User: The target is a CdiI immunity protein domain-containing protein from Streptosporangiaceae.

Target sequence: MADLHEMFDWLEEFGPFYDVSCVTFVRSLSPAEALVRLGADSGAITGVTFEELQERTMACFDSDAMRTGYVGALETDGWSVLIQLWTGSIGADFSLLRRLSQKTEVVSIDRNLHATDHFVYAADGELVTWFDLLGPDARGGNEPDRLVDMMRKVGLEPDLNEDGPDVDAGFPRAFALARKITGFPFSKEMLDMRLLGAVVNSG

Starting minibinder: MDLKIAESALVDAFEAAFQASPDGRLSREEVDEIFDELFEENDFSEDERAWLESVRARGPFGSPSDFFAALFEGLREAREERRRR

Folding the sequences together gives this model.
């Protein structure tokens, strides 16, 4: 029987996401609405390809000494998917995640430049649960055990602490967990869709 | 091989340096100083030092995009090394 995380193994082999990335799923908001909630100027949102997202992200870093970032957004199955390459600022900003989750729900999977990997689930303005992928037992949030049964199903062992062995295939398993919440798999083929892109301030 | 400490230290140092630079750029001498300080202030393992030197060799790091190109090549090589085990 195939493991639930195997469809996400491409994320470990596809440089932009494997290097540093933050993928955030927001229910019910359109891509443009989600970008504006992140602080984008609605008049500056443009259509981009995934290749252009990569290029604009690097150009954005150079033009403002890494003070701003570039965010791509696509829509599928009633969710907007926000994509940051080579930074993970959304997933590290708990105030932003709370605001983004107002009257809806948000999942964020962050692999950032500071060698931290997080899974965050927020809903209705609250952080429900979050954890480091290397120590899933140390959960934060107002319902830290909400996802424990799903975590077991995808192989993110909820009792594994950071002093134990590393979680095998943790990054793919985090996306498998996100799929259990969103109902769709984040796939490489989605990157061929038309995206919206915008500059956002880091902070 | 766990490079997370070396990766974090490297990124923190260059992010701070680029943000402190008046034009967002670094000279070769400034880059060399950053690496010298990293090695002086941290007790890196042999594997960490070798990796940091491999990233340094990919210079120049005059801009953030130059730095990221070098960093990500180093990360990809480390990933490939782990997969061959």
């Amino acid at each position: 029987m195939a493991d639930l995380h195997e469809m996400f193994d491409w994320l470990e082999e596809f440089g932009p996401f494997y290097d540093v990335s933050c993928v955030t799923f927001v229910r019910s908001l359109s891509p443009a609405e989600a970008l504006v909630r992140l602080g984008a100027d609605s008049g500056a949102i443009t259509g981009v390809t995934f290749e252009e997202l990569q290029e604009r992200t690097m150009a954005c870093f150079d033009s403002d000494a890494m003070r701003t970032g570039y965010v791509g957004a696509l829509e599928t199955d009633g969710w907007s998917v926000l994509i940051q390459l080579w930074t993970g600022s959304i997933g590290a900003d708990f105030s932003l995640l709370r605001r983004l989750s107002q009257k809806t729900e948000v999942v964020s999977i962050d692999r950032n430049l500071h060698a931290t990997d997080h899974f965050v689930y927020a809903a209705d303005g609250e952080l429900v649960t979050w954890f480091d992928l290397l120590g899933p037992d140390a959960r934060g949030g107002n319902e830290p055990d909400r996802l424990v049964d799903m975590m077991r199903k995808v192989g993110l062992e909820p009792d594994l602490n950071e002093d134990g062995p590393d979680v095998d295939a943790g990054f793919p398993r985090a996306f498998a967990l996100a799929r259990k919440i969103t109902g769709f798999p984040f796939s490489k083929e989605m990157l061929d869709m038309r995206l919206l892109g915008a500059v956002v301030n880091s902070g | 091989m766990d490079l997370k400490i070396a990766e974090s230290a490297l990124v923190d140092a260059f992010e701070a340096a680029f943000q402190a630079s008046p034009d967002g750029r670094l000279s070769r001498e400034e880059v060399d100083e950053i690496f010298d300080e990293l090695f002086e202030e941290n007790d890196f393992s042999e594997d960490e030092r070798a990796w940091l030197e491999s990233v340094r060799a990919r210079g120049p790091f005059g801009s953030p995009s130059d730095f990221f190109a070098a960093l990500f090549e180093g990360l990809r090589e480390a990933r490939e090394e782990r997969r061959r085990r």

Reply: All structures and binding outcomes here come from computed models of the complex, not from measurements.

User: The first mutant changes binder Gln19 to Leu, Ser65 to Ala and Phe68 to Ser. Gln19 and Ser65 hydrogen-bond to target Arg67 and Asp62, respectively, while Phe68 touches target Met58, Phe61, Met66 and Leu113. Is binding predicted to be less effective?

Reply: Yes, far less, so the starting design remains the template. No reliable pose emerges. Losing both aromatic packing and the serine hydroxyl may be responsible.

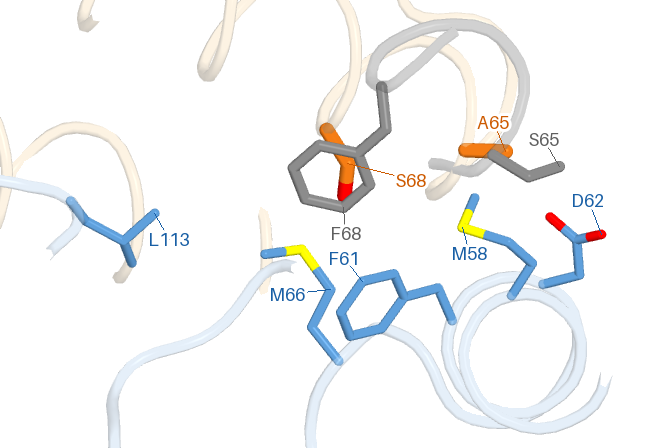
Phe68 to Ser and Ser65 to Ala near target Phe61, Asp62 and Met66, with old side chains gray, new ones orange and target residues blue. Dashes in these pictures mark polar contacts in a single prediction; the text follows the consensus of the predictions, so the two can differ.

User: Can Val11 to Ser with Arg76 to Asn be regarded as beneficial? Val11 touches target Leu113, and Arg76 forms a salt bridge with target Asp19.

Reply: No, the pair is predicted to be detrimental. The binder's placement becomes uncertain, plausibly because neutral asparagine cannot replace the charge pair and serine offers less hydrophobic surface.

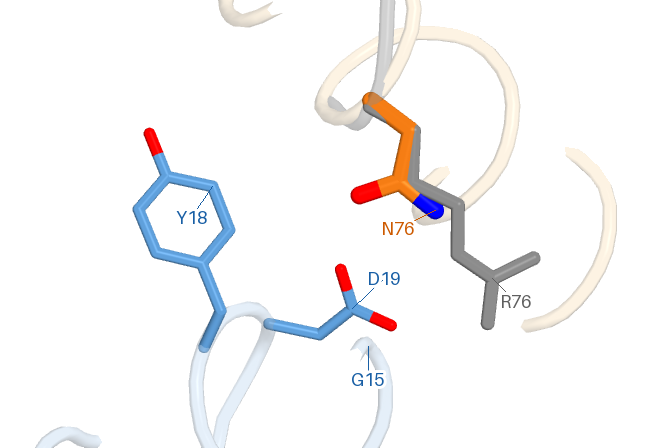
Arg76 to Asn, overlaid on the template's pose, near target Tyr18 and Asp19.

User: Do Pro64 to Lys, Phe72 to Tyr and Leu75 to Lys weaken or strengthen binding? Pro64 touches target Phe61, Asp62 and Met66; Phe72 touches target Asp19, Val20, Trp86 and Leu113; Leu75 has no consistent partner.

Reply: They greatly weaken predicted binding, leaving no dependable pose. Two charges and a hydroxyl may suit this largely nonpolar surface poorly.

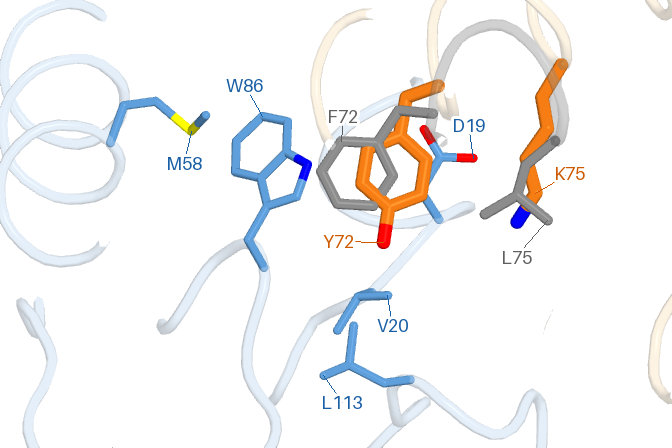
Phe72 to Tyr and Leu75 to Lys near target Val20, Trp86 and Leu113.

User: Gain, loss or no change from Gln19 to Arg, Phe72 to Val and Arg83 to His? Gln19 bonds to target Arg67, Phe72 covers the patch around target Trp86, and Arg83 grazes target Glu12.

Reply: A predicted gain, and this becomes the template. Val72 touches target Asp19, Arg19 sits near the like-charged target Arg67, and His83 has no lasting contact. The binder shifts: its Ser8, Val11 and Arg79 lose contacts, while its Leu3 meets target His114 and Ala115, pairing backbones with His114. The smaller valine may permit this repositioning.

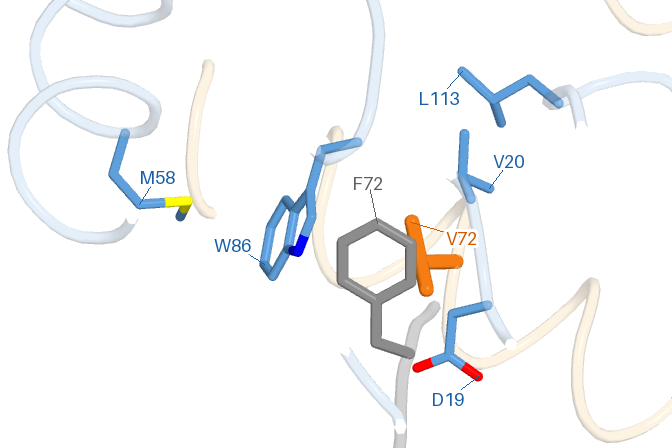
Phe72 to Val near target Asp19, Val20 and Trp86.

User: Where does Ser63 to Val with Leu75 to Tyr stand relative to the template? Ser63 brushes target Asp62, and Leu75 now rests against target Leu113 and Ala115.

Reply: Far behind in predicted binding. Tyrosine may be too bulky here, though there is no trustworthy pose to confirm that.

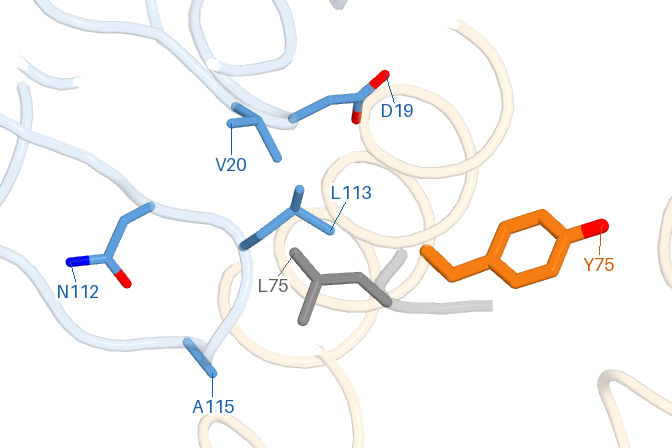
Leu75 to Tyr, overlaid on the template's pose, near target Leu113 and Ala115.

User: Choose one label for Phe68 to Gln with Leu75 to Val: beneficial, detrimental or neutral. Phe68 contacts target Phe61, Met66, Trp86 and Leu113; Leu75 contacts target Leu113 and Ala115.

Reply: Beneficial in the models, so both carry forward. Gln68 still touches target Phe61 and hydrogen-bonds to target Trp86's backbone. Val75 keeps leucine's partners, binder Val72 reaches target Val20, and binder Arg79 engages target Ala115 and Thr116. Smaller side chains may let this helix settle closer, outweighing some lost packing.

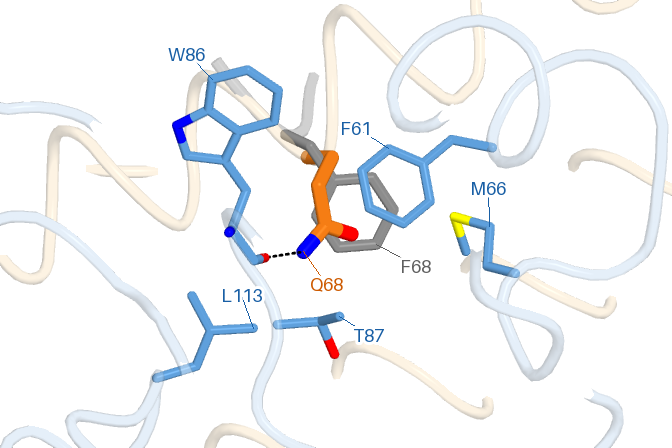
Phe68 to Gln near target Phe61, Met66 and Trp86.

User: Do Asp2 to Asn, Lys4 to Glu and His83 to Arg make the binder less effective? Asp2 touches target Thr116, Lys4 touches target His114, and His83 skims target Asp166.

Reply: Yes, binding is predicted to be less effective. Glu4 retains its contact and Arg83 hydrogen-bonds to target Tyr18, but Asn2 disengages. Binder Leu3 and Arg79 lose their bonds to the backbone of target His114 and Thr116, which probably outweighs the gains.

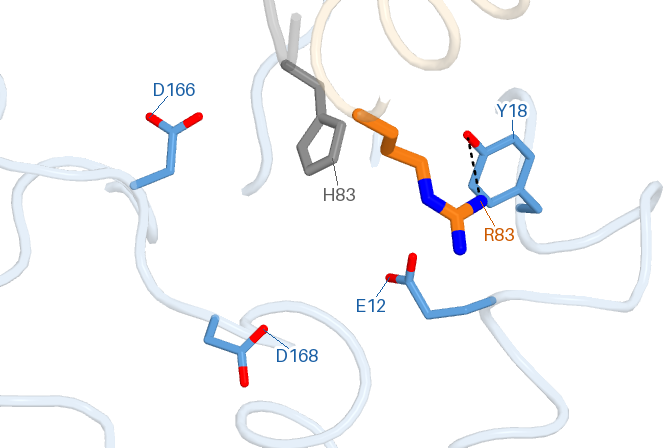
His83 to Arg near target Tyr18 and Asp166.

User: Can Met1 to Thr with Lys4 to Ser be considered beneficial? Met1 lightly brushes target His114 through Thr116, and Lys4 lies against that histidine.

Reply: No, the prediction is strongly detrimental. Thr1 has no stable contact and Ser4 hardly reaches the histidine. Binder Asp2 loses its packing and Leu3 again loses its backbone bond, suggesting that new contacts elsewhere cannot compensate for a loosened N-terminus.

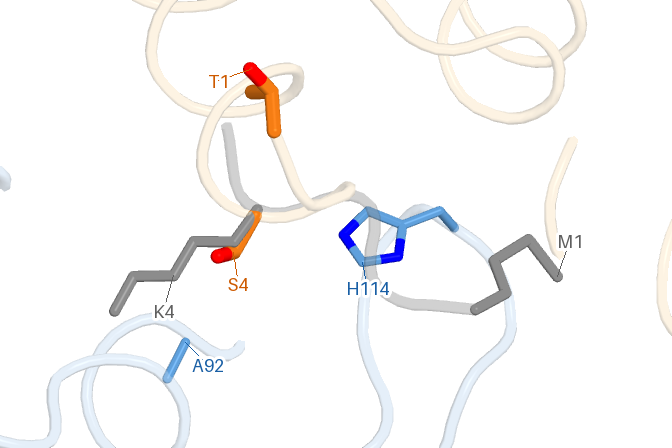
Lys4 to Ser and Met1 to Thr near target Ala92 and His114, with the template overlaid on the new pose.

User: Do Lys4 to Glu, Trp51 to Phe and Ala69 to Gln weaken or strengthen binding? Lys4 touches target His114, Trp51 grazes target Leu113, and Ala69 has no regular partner.

Reply: They strengthen predicted binding, giving a new template. Glu4 stays against the histidine, while Phe51 and Gln69 make no persistent target contact, so the contacts do not explain the gain. Glu4 also appeared in a losing mutant, so its own contribution is unclear.

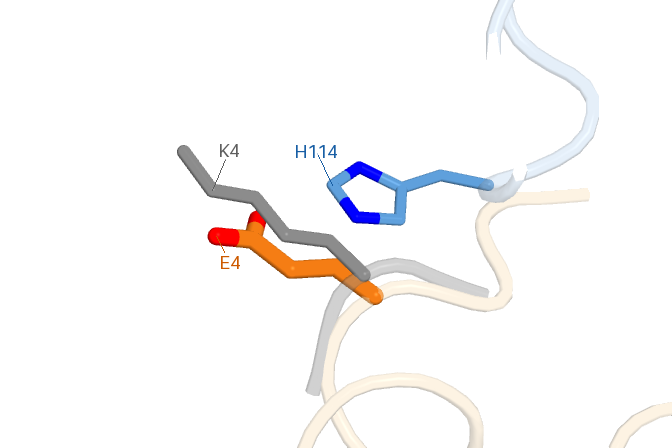
Lys4 to Glu beside target His114.

User: Gain, loss or no change from Met1 to Gln, Pro64 to Ile and Arg82 to Leu? Met1 skims target His114 through Thr116, and Pro64 touches target Asp62 and Met66. Arg82 bonds to target Ala115's backbone and touches target Leu134.

Reply: A predicted loss. Ile64 meets target Phe61 and Met66, and its backbone bonds to target Asp62, but Gln1 and Leu82 disengage. Losing the arginine's hydrogen bond may be the main cost.

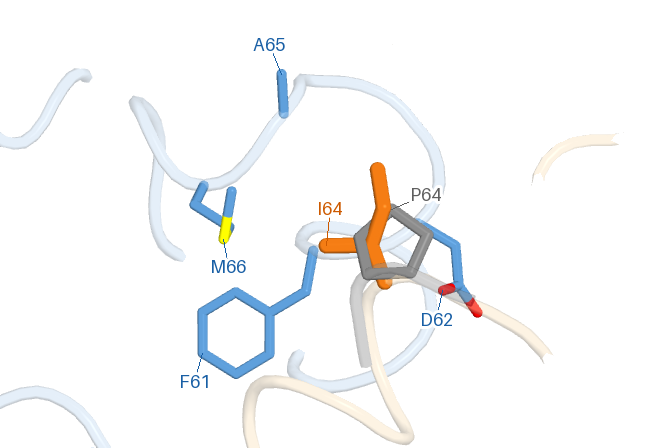
Pro64 to Ile near target Phe61, Asp62 and Met66.

User: Where does Leu3 to Asn with Arg79 to Asn stand? Leu3 holds target His114 and Ala115. Arg79 forms a salt bridge with target Asp117 and bonds to the backbones of target Asp19, Asn112 and Thr116.

Reply: Far behind the template in modelled binding. Both asparagines make only glancing contact. Asparagine is probably too polar to replace leucine's packing, and lacks the reach and charge for arginine's network.

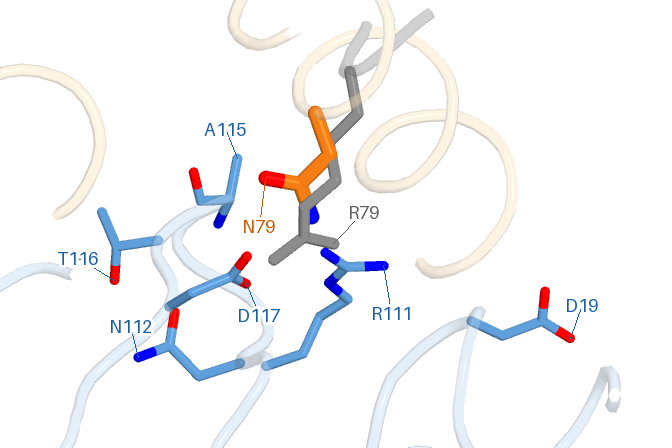
Arg79 to Asn near target Asp19, Asn112, Thr116 and Asp117.

User: Choose a label for Phe18 to Val, Pro64 to Val and Phe67 to Leu: beneficial, detrimental or neutral. Phe18 has no consistent target contact; Pro64 and Phe67 touch target Met66, with Pro64 also against target Asp62.

Reply: Detrimental, by prediction. Val64 makes the same contacts as isoleucine did, but neither Val18 nor Leu67 engages the target. Removing two rings may cost packing at the interface and within the binder.

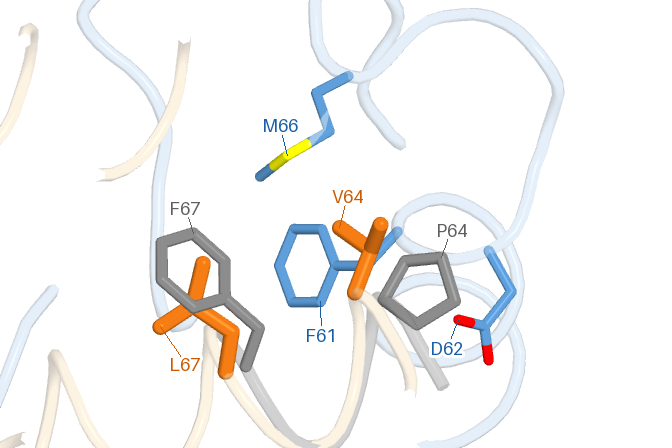
Pro64 to Val and Phe67 to Leu near target Phe61, Asp62 and Met66.

User: Do Arg19 to Tyr, Arg76 to Tyr and Arg79 to Gln render the binder less effective? Arg19 touches target Arg67, while Arg76 and Arg79 pair with target Asp19 and Asp117.

Reply: Yes, much less effective binding is expected. No convincing pose remains, probably because both salt bridges disappear together.

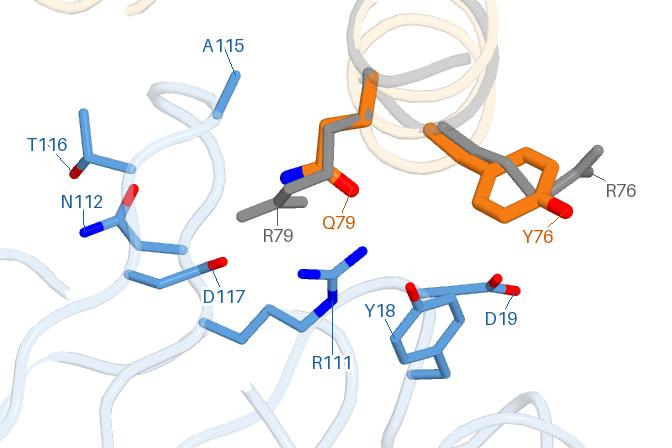
Arg79 to Gln and Arg76 to Tyr, overlaid on the template's pose, near target Asp19 and Asp117.

User: Can Arg19 to Lys with Val72 to Lys be regarded as beneficial? Arg19 lies against target Arg67, and Val72 against target Asp19, Val20 and Trp86.

Reply: No, it is predicted to be highly detrimental. Lys19 only brushes target Asp64. Lys72 gains a salt bridge to target Asp19 but leaves target Val20, and binder Gln68 loses its bond to target Trp86. The long, charged side chain may disrupt a snug fit.

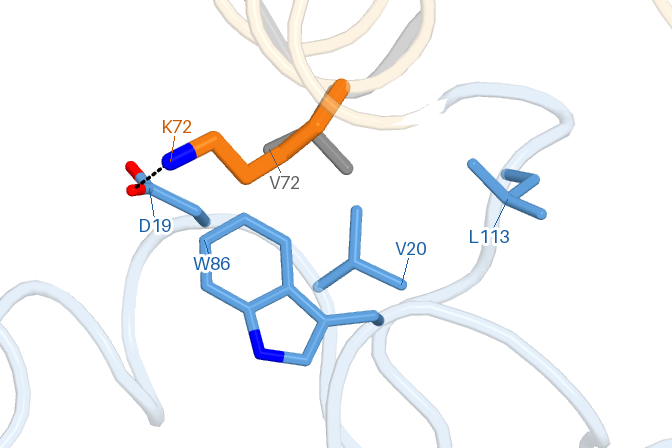
Val72 to Lys near target Asp19, Val20 and Trp86.

User: Do Asp2 to Ile, Val11 to Tyr and Gln68 to His weaken or strengthen binding? Asp2 touches target Thr116, Val11 grazes target Met66, and Gln68 engages target Phe61 and Trp86.

Reply: They weaken computed binding. His68 preserves glutamine's contacts and Tyr11 bonds to target Met66's backbone, but Ile2 makes only faint contact. A looser N-terminus may contribute, though the contacts do not settle the cause.

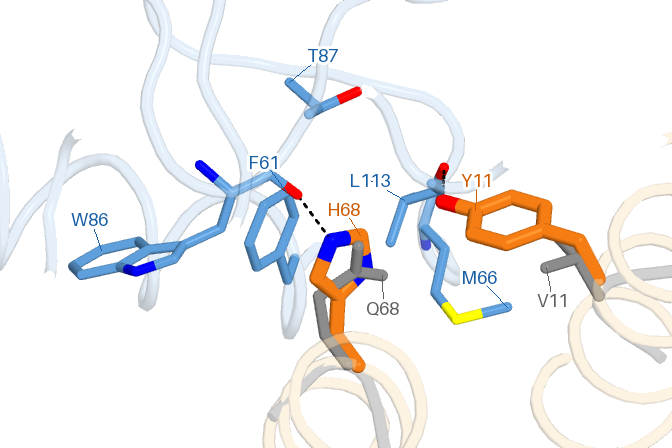
Gln68 to His and Val11 to Tyr near target Phe61, Met66 and Trp86.

User: Which design is best overall?

Reply: The current template, predicted to bind far better than the start. It carries Lys4 to Glu, Gln19 to Arg, Trp51 to Phe, Phe68 to Gln, Ala69 to Gln, Phe72 to Val, Leu75 to Val and Arg83 to His.

Its sequence: MDLEIAESALVDAFEAAFRASPDGRLSREEVDEIFDELFEENDFSEDERAFLESVRARGPFGSPSDFQQALVEGVREAREERHRR

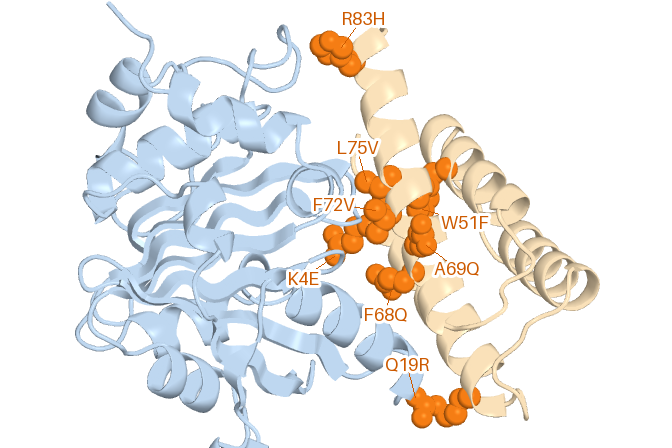
The final complex, with the target pale blue, the binder pale orange and substituted side chains as orange spheres.

User: What does this target want from a binder?

Reply: Substitutions come in groups here, so individual preferences are inferred. Along the binder's fourth helix, the predictions favor Ser65 bonding to target Asp62, Phe67 against target Met66, Gln68 reaching target Trp86's backbone, and small hydrophobic residues at 72 and 75. They favor arginines at 76 and 79 for target Asp19 and Asp117, and at 82 for target Ala115's backbone. A second anchor comes from binder Asp2, Leu3 and a long polar residue at 4, along target His114 through Thr116.

The predictions argue against bulky or charged residues at 72 and 75, replacing those arginines, and loosening the N-terminal backbone pairing, even in exchange for new contacts elsewhere.